Q: The target is a tetratricopeptide repeat protein from Gimesia chilikensis: MNSDELFEKACLANNNGLWLVSARLFRRLIELKDIRAFSWLADQYQHGKGVSQSQEKAIELYLEAIALGDANSAFNLGACYLSGHHGIDQDYEKGIHFMKLAEELGSELDVQRILDSYHNRM

The starting minibinder is: SRRVVLDLDEAIELLSKLAPMARAGDPEAARARDYLRSEVERNLADSGSEDEVSIDVEELMRVVQQ

Folding the sequences together gives this model.
Amino acid sequence: MNSDELFEKACLANNNGLWLVSARLFRRLIELKDIRAFSWLADQYQHGKGVSQSQEKAIELYLEAIALGDANSAFNLGACYLSGHHGIDQDYEKGIHFMKLAEELGSELDVQRILDSYHNRM
Amino acid sequence: SRRVVLDLDEAIELLSKLAPMARAGDPEAARARDYLRSEVERNLADSGSEDEVSIDVEELMRVVQQ
Repeated sequence: MNSDELFEKACLANNNGLWLVSARLFRRLIELKDIRAFSWLADQYQHGKGVSQSQEKAIELYLEAIALGDANSAFNLGACYLSGHHGIDQDYEKGIHFMKLAEELGSELDVQRILDSYHNRM
Repeated sequence: SRRVVLDLDEAIELLSKLAPMARAGDPEAARARDYLRSEVERNLADSGSEDEVSIDVEELMRVVQQ
């Protein structure tokens, strides 16, 4: 089974509530350095889906994916720092940094729109 | 009791067919979905494999018919 087939199966498992299965399959994909799996497994840790909820583990996975060029992980980590939810201390400067990095890595999100959303929560 | 072995793809396909029925409020579909999810995950926990899931058909039918 190639990496694309394994990833599709992991996502199908996740979408069907087989969270222990999806976590296992995403971990196998991470061993194969499939960048797409990092943010999916990080989301499972952030929400406690099939794993014990852990913001620290989610951040570690996002940072690993960012080091491999993943724009989605940069966006998600930036949003966590801007919002200060889920046990992550709010850090506006880090939030802006990761949102700008997400844009540089290929995210189509407008940094100004994101900042406007943050301001409205204040 | 009679057990049937499904591979993971077959289990996912069944879950995908049950999901819209359960969302529409079919209680038998919801119970079947929940039972199948639980058995797939129990088999992974017990055997360390996600690829061959053993389902007790008589138990499934009892759960569905509650």

A: Every structure and binding effect here is a computational prediction, not a measurement.

Q: What does L8D+D9W do in the binder's first helix?

A: It underperforms the start badly in silico, with no reliable binding mode. Originally, L8 rests against the target's K9 and V21, while D9 forms a salt bridge with that lysine. Putting charge at a hydrophobic contact and removing the ion pair could both hurt.

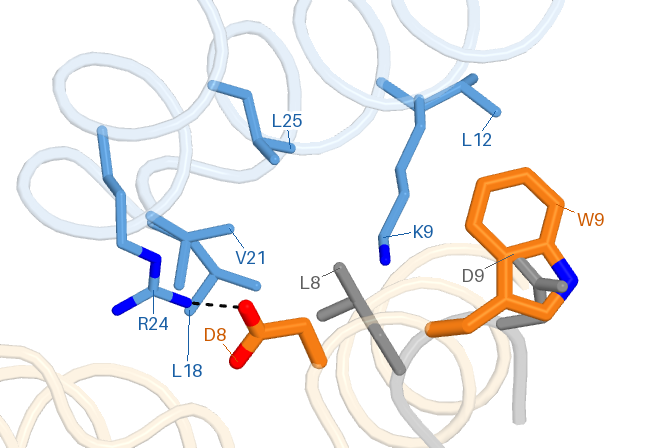
L8D+D9W near the target's K9 and V21, with old side chains gray, new ones orange and target residues blue. Dashes in these pictures mark polar contacts in a single prediction; only those that persist from model to model count as bonds in the text.

Q: And D9M+L15F+S16Y, on the same helix?

A: This variant is predicted to be strongly deleterious and cannot be placed with confidence. It gives up the D9 salt bridge, and its rings may crowd the target's N16 and L18, where L15 normally sits.

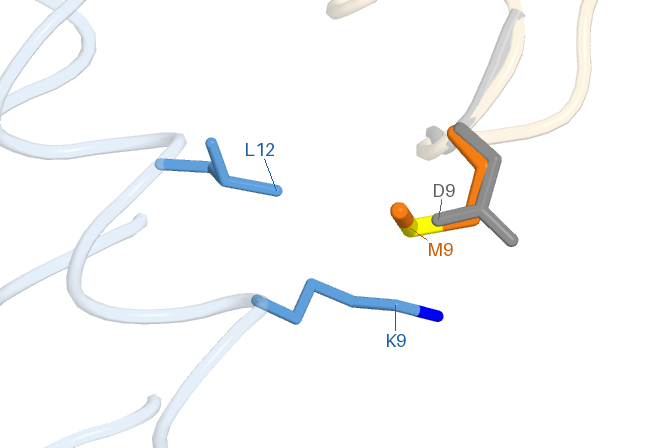
D9M overlaid on the earlier pose, beside the target's K9 and L12.

Q: How does S16T+L44V+D51E fare?

A: It outperforms the start in silico and becomes the reference. S16 only grazed the target's N16, whereas T16 hydrogen-bonds to it. In the second helix, V44 makes lighter contact than leucine with the target's L20, V21 and R24, while E41 gains contact with the target's W19. Loop residue 51 stays unengaged. The new hydrogen bond plausibly helps, but no substitution is isolated.

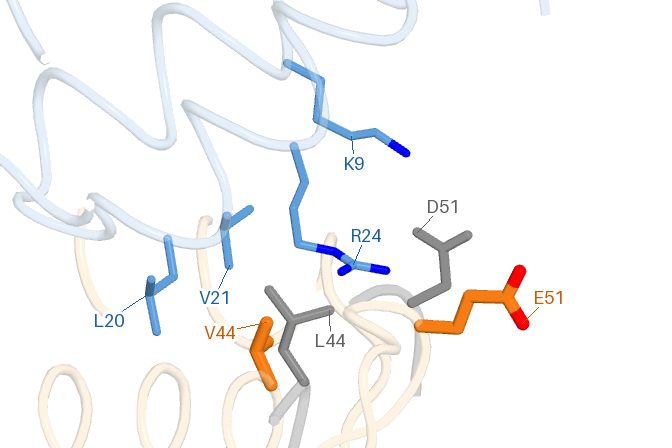
L44V+D51E with the target's L20, V21 and R24.

Q: What about L15Y+T16V+E50V?

A: It is predicted to be highly damaging, leaving no dependable pose. Position 15 grows bulkier, and V16 lacks the hydroxyl that bonded to the target's N16. In the loop, valine cannot reproduce E50's salt bridges with the target's R24 and R28.

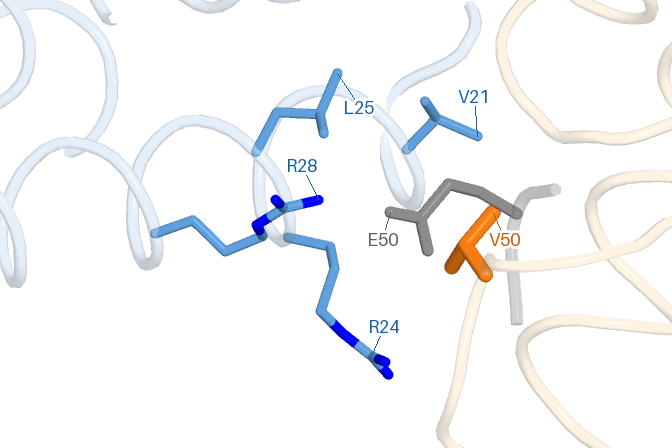
E50V beside the target's V21, R24, L25 and R28.

Q: Where the second helix meets the loop, what does A45K+G48Y+S49N do?

A: It is predicted to bind more weakly. K45 gains packing against the target's L20, and V44 a backbone hydrogen bond to the target's R24. However, position 48 loses its own backbone bond to that arginine, N49 loses serine's faint contact, and E50 lets go of the target's V21, R24 and L25. The loop may need glycine's flexibility.

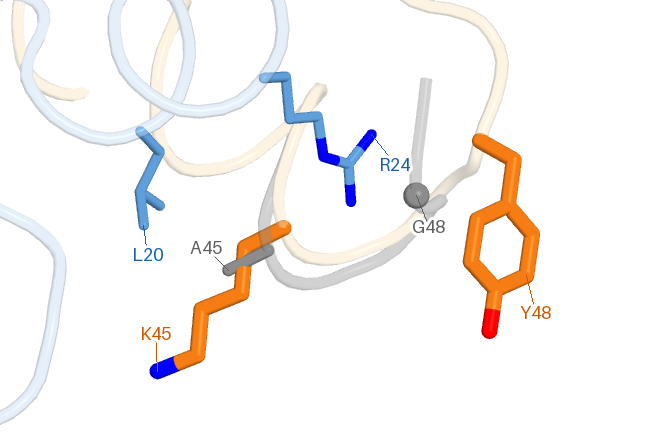
A45K+G48Y near the target's L20 and R24.

Q: And L8M+D9N+I12V?

A: The variant underperforms the reference in silico. M8 keeps the target's V21 but loses K9, and N9 offers that lysine a hydrogen bond in place of a salt bridge. The smaller V12 touches the target's L12 but no longer A13. These losses may outweigh small gains elsewhere.

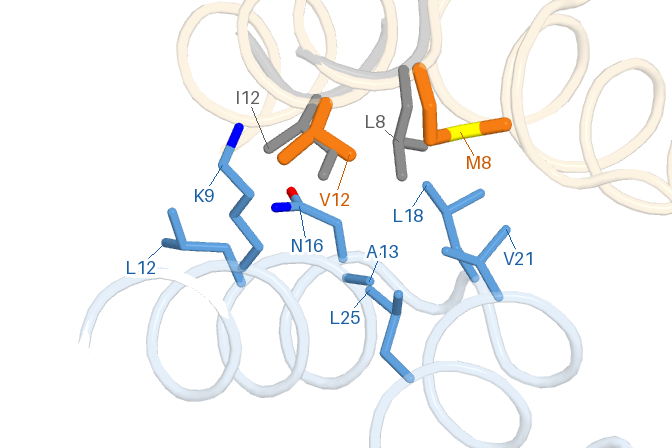
I12V+L8M near the target's K9, L12, A13 and V21.

Q: What happens with L8E+T16S+R37N?

A: The predicted effect is severely deleterious, with no convincing complex. Position 8 becomes charged, and 16 reverts to serine. In the second helix, asparagine probably lacks the reach that let R37 bond to the target's N16 backbone and lie against L18.

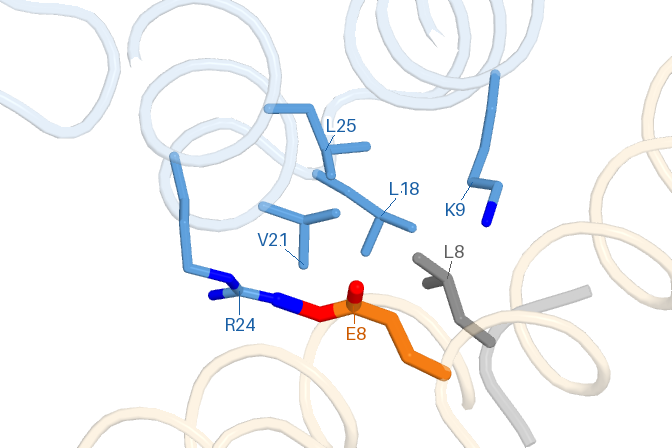
L8E near the target's K9, L18 and V21.

Q: How about A19G+A45F+E50R?

A: Weaker binding is predicted. Position 19 makes no lasting contact either way, and F45 merely brushes the target's R24. R50 loses all of glutamate's contacts, plausibly because the target's R24 and R28 repel another positive charge.

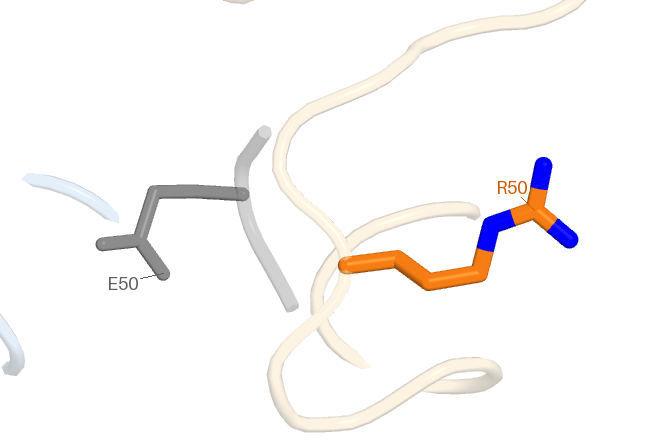
E50R, with the old binder overlaid on the new pose and no target residue close enough to draw.

Q: What does L8I+R33H+I55V do?

A: It is predicted to bind more tightly and becomes the reference. In the second helix, R33 was unengaged, but H33 nestles against the target's N16 and hydrogen-bonds to it. I8 retains the target's V21, while I12 picks up the contact with K9. R37 trades its backbone bond for contact with the target's G17, and position 55 stays off the interface. Histidine is a likely contributor, though it is not tested alone.

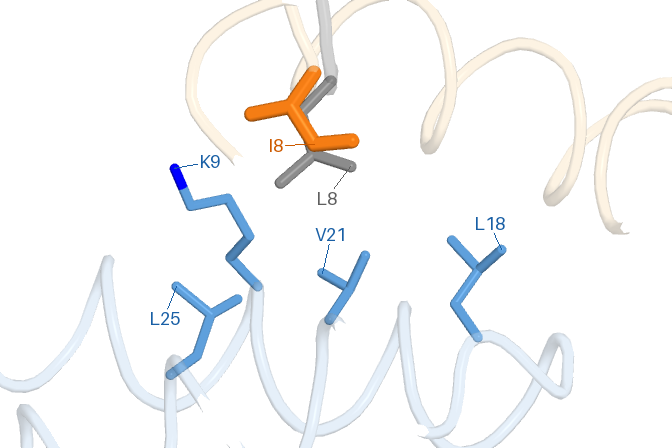
L8I near the target's K9, V21 and L25.

Q: And I8A+E13Y+R37A?

A: This one underperforms in silico. A8 no longer reaches the target's V21, and A37 only skims N16 and L18, where arginine lay against G17 and L18. Position 13 makes no lasting contact before or after, so the shortened side chains are the likelier cause.

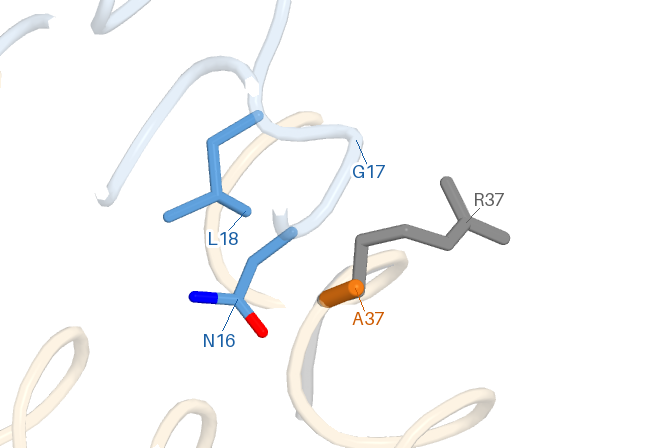
R37A beside the target's N16, G17 and L18.

Q: What is the prediction for I12T+T16Y+V40W?

A: It is predicted to be very damaging, and its placement becomes uncertain. Threonine brings polarity where I12 met the target's K9 and L12. Large rings may also fit poorly where T16 bonded to the target's N16 and where V40, in the second helix, touched L18.

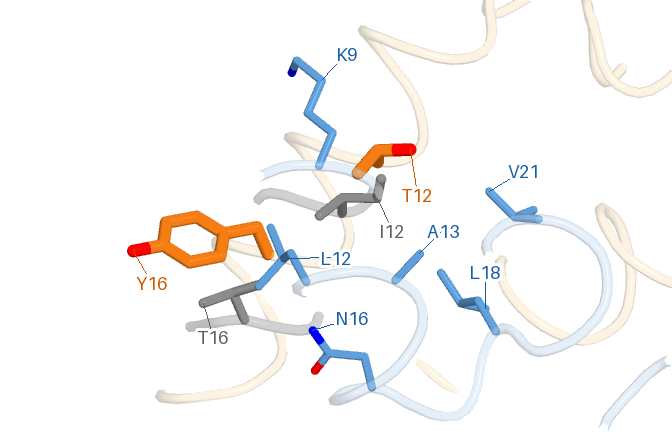
I12T+T16Y near the target's K9, L12, N16 and L18.

Q: How does D9E+L15S+R37A compare?

A: It heavily underperforms the reference in silico, without a trustworthy pose. E9 preserves the charge facing the target's K9, but L15 and R37, which both covered the target's L18, shrink. An earlier variant with R37A still docked, so stripping both may be too much.

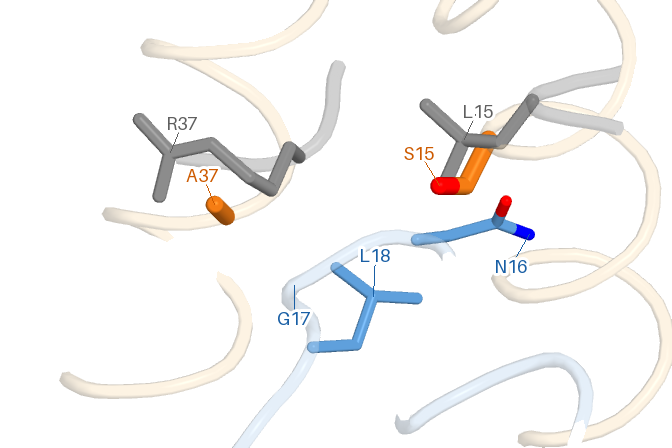
L15S+R37A around the target's N16, G17 and L18.

Q: And L15M+R37K+E41V?

A: Much weaker binding is predicted, with no settled arrangement. The first two substitutions are conservative, though both border the target's L18. E41 hydrogen-bonds to the backbone of the target's W19, L20 and V21. A carboxylate suits the exposed NH groups at the start of a helix, and valine cannot substitute for it.

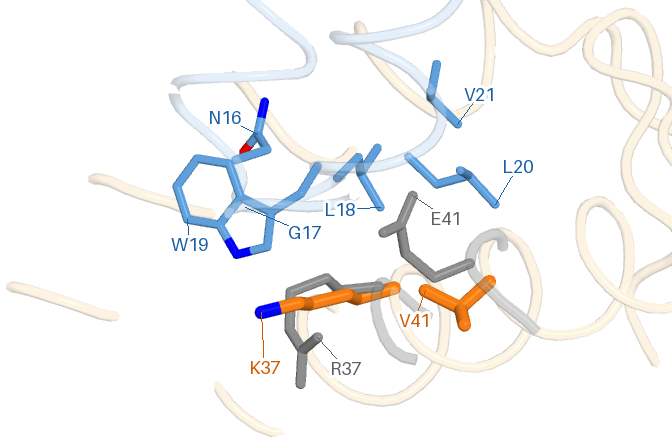
E41V+R37K beside the target's G17 through V21.

Q: What about R3S+D34E+S47T?

A: It is predicted to be beneficial and becomes the reference. None of these positions, in the opening loop and second helix, steadily touches the target before or after, so their own contacts do not explain the result. Elsewhere, E51 gains a salt bridge with the target's R28 and I8 reaches K9, while V44 and E50 lose packing against R24.

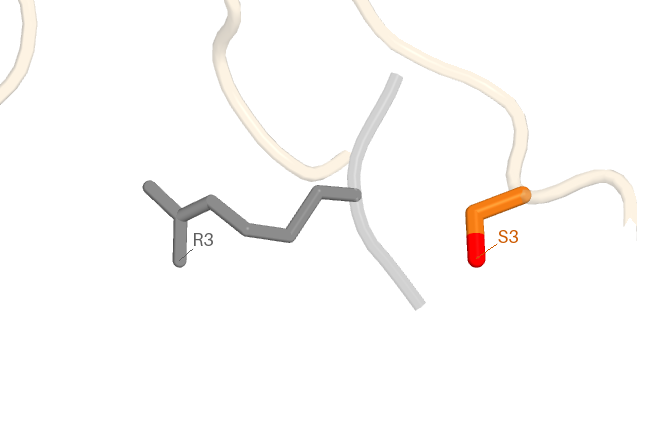
R3S, with the old binder overlaid on the new pose and no target residue near enough to show.

Q: What does L15S+T16Q+V44M do?

A: The variant is predicted to be strongly deleterious and has no reliable docking position. Serine removes L15's hydrophobic cover of the target's L18, and glutamine may be too long to reproduce T16's hydrogen bond. V44 only grazed the target's L20, V21 and R24, and methionine's effect there is unclear.

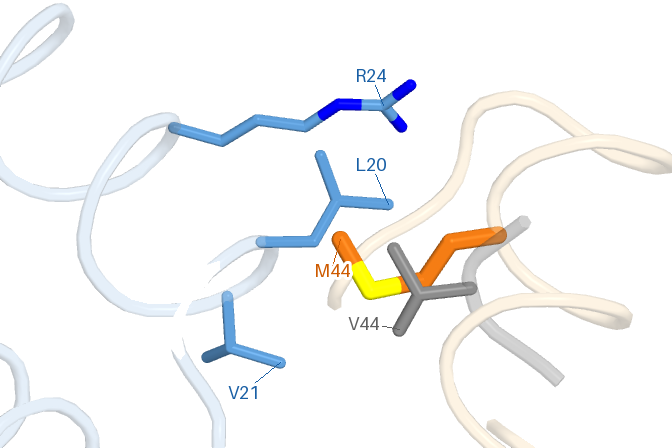
V44M beside the target's L20, V21 and R24.

Q: And L15V+E41L+G48N?

A: In silico it underperforms by a wide margin, with no credible pose. V15 has less reach toward the target's N16 and L18, and L41 cannot make glutamate's hydrogen bonds. N48 may also disturb the loop's backbone bond to the target's R24.

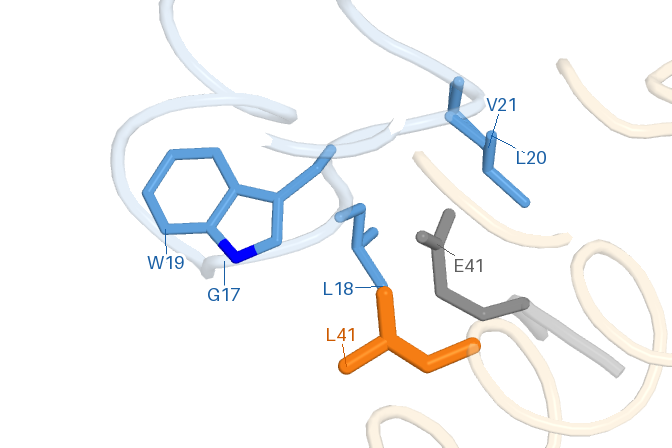
E41L beside the target's G17 through V21.

Q: Which design is best overall?

A: The one carrying R3S+L8I+S16T+R33H+D34E+L44V+S47T+D51E+I55V, which far outperforms the start in silico and has a confidently modelled interface: SRSVVLDIDEAIELLTKLAPMARAGDPEAARAHEYLRSEVERNVADTGSEEEVSVDVEELMRVVQQ

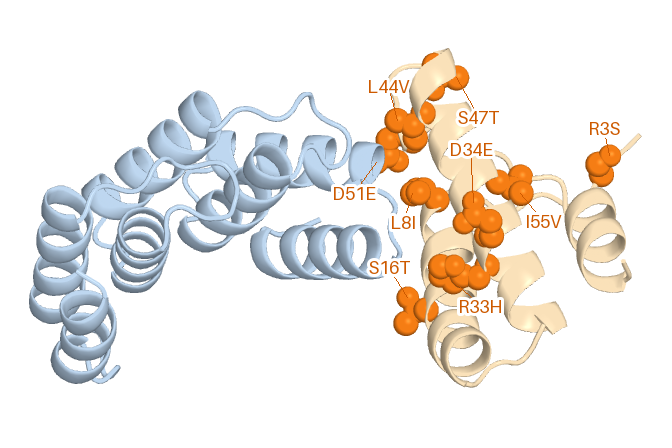
The final complex, with the target pale blue, the binder pale orange and side chains that differ from the start as orange spheres.

Q: What does this target want from a binder?

A: The predictions favor hydrophobic contacts surrounded by well-placed polar groups. Binder I8 and I12 cover the target's K9, V21 and L12, while L15, V40 and the long R37 gather around its L18. Compact T16 and H33 hydrogen-bond to the target's N16, and E41 binds the backbone of W19 through V21. Acidic residues meet the target's positive charges: D9 pairs with K9, E50 with R24 and R28, and E51 with R28. G48 supplies a backbone bond to R24.

Since substitutions come in groups, individual blame is uncertain, but every variant replacing L15 or E41 loses its reliable pose. The predictions also discourage acidic or tiny side chains at binder position 8, bulky ones at 16, shortening I12 or R37, replacing G48, and removing the negative charge at 9 or 50.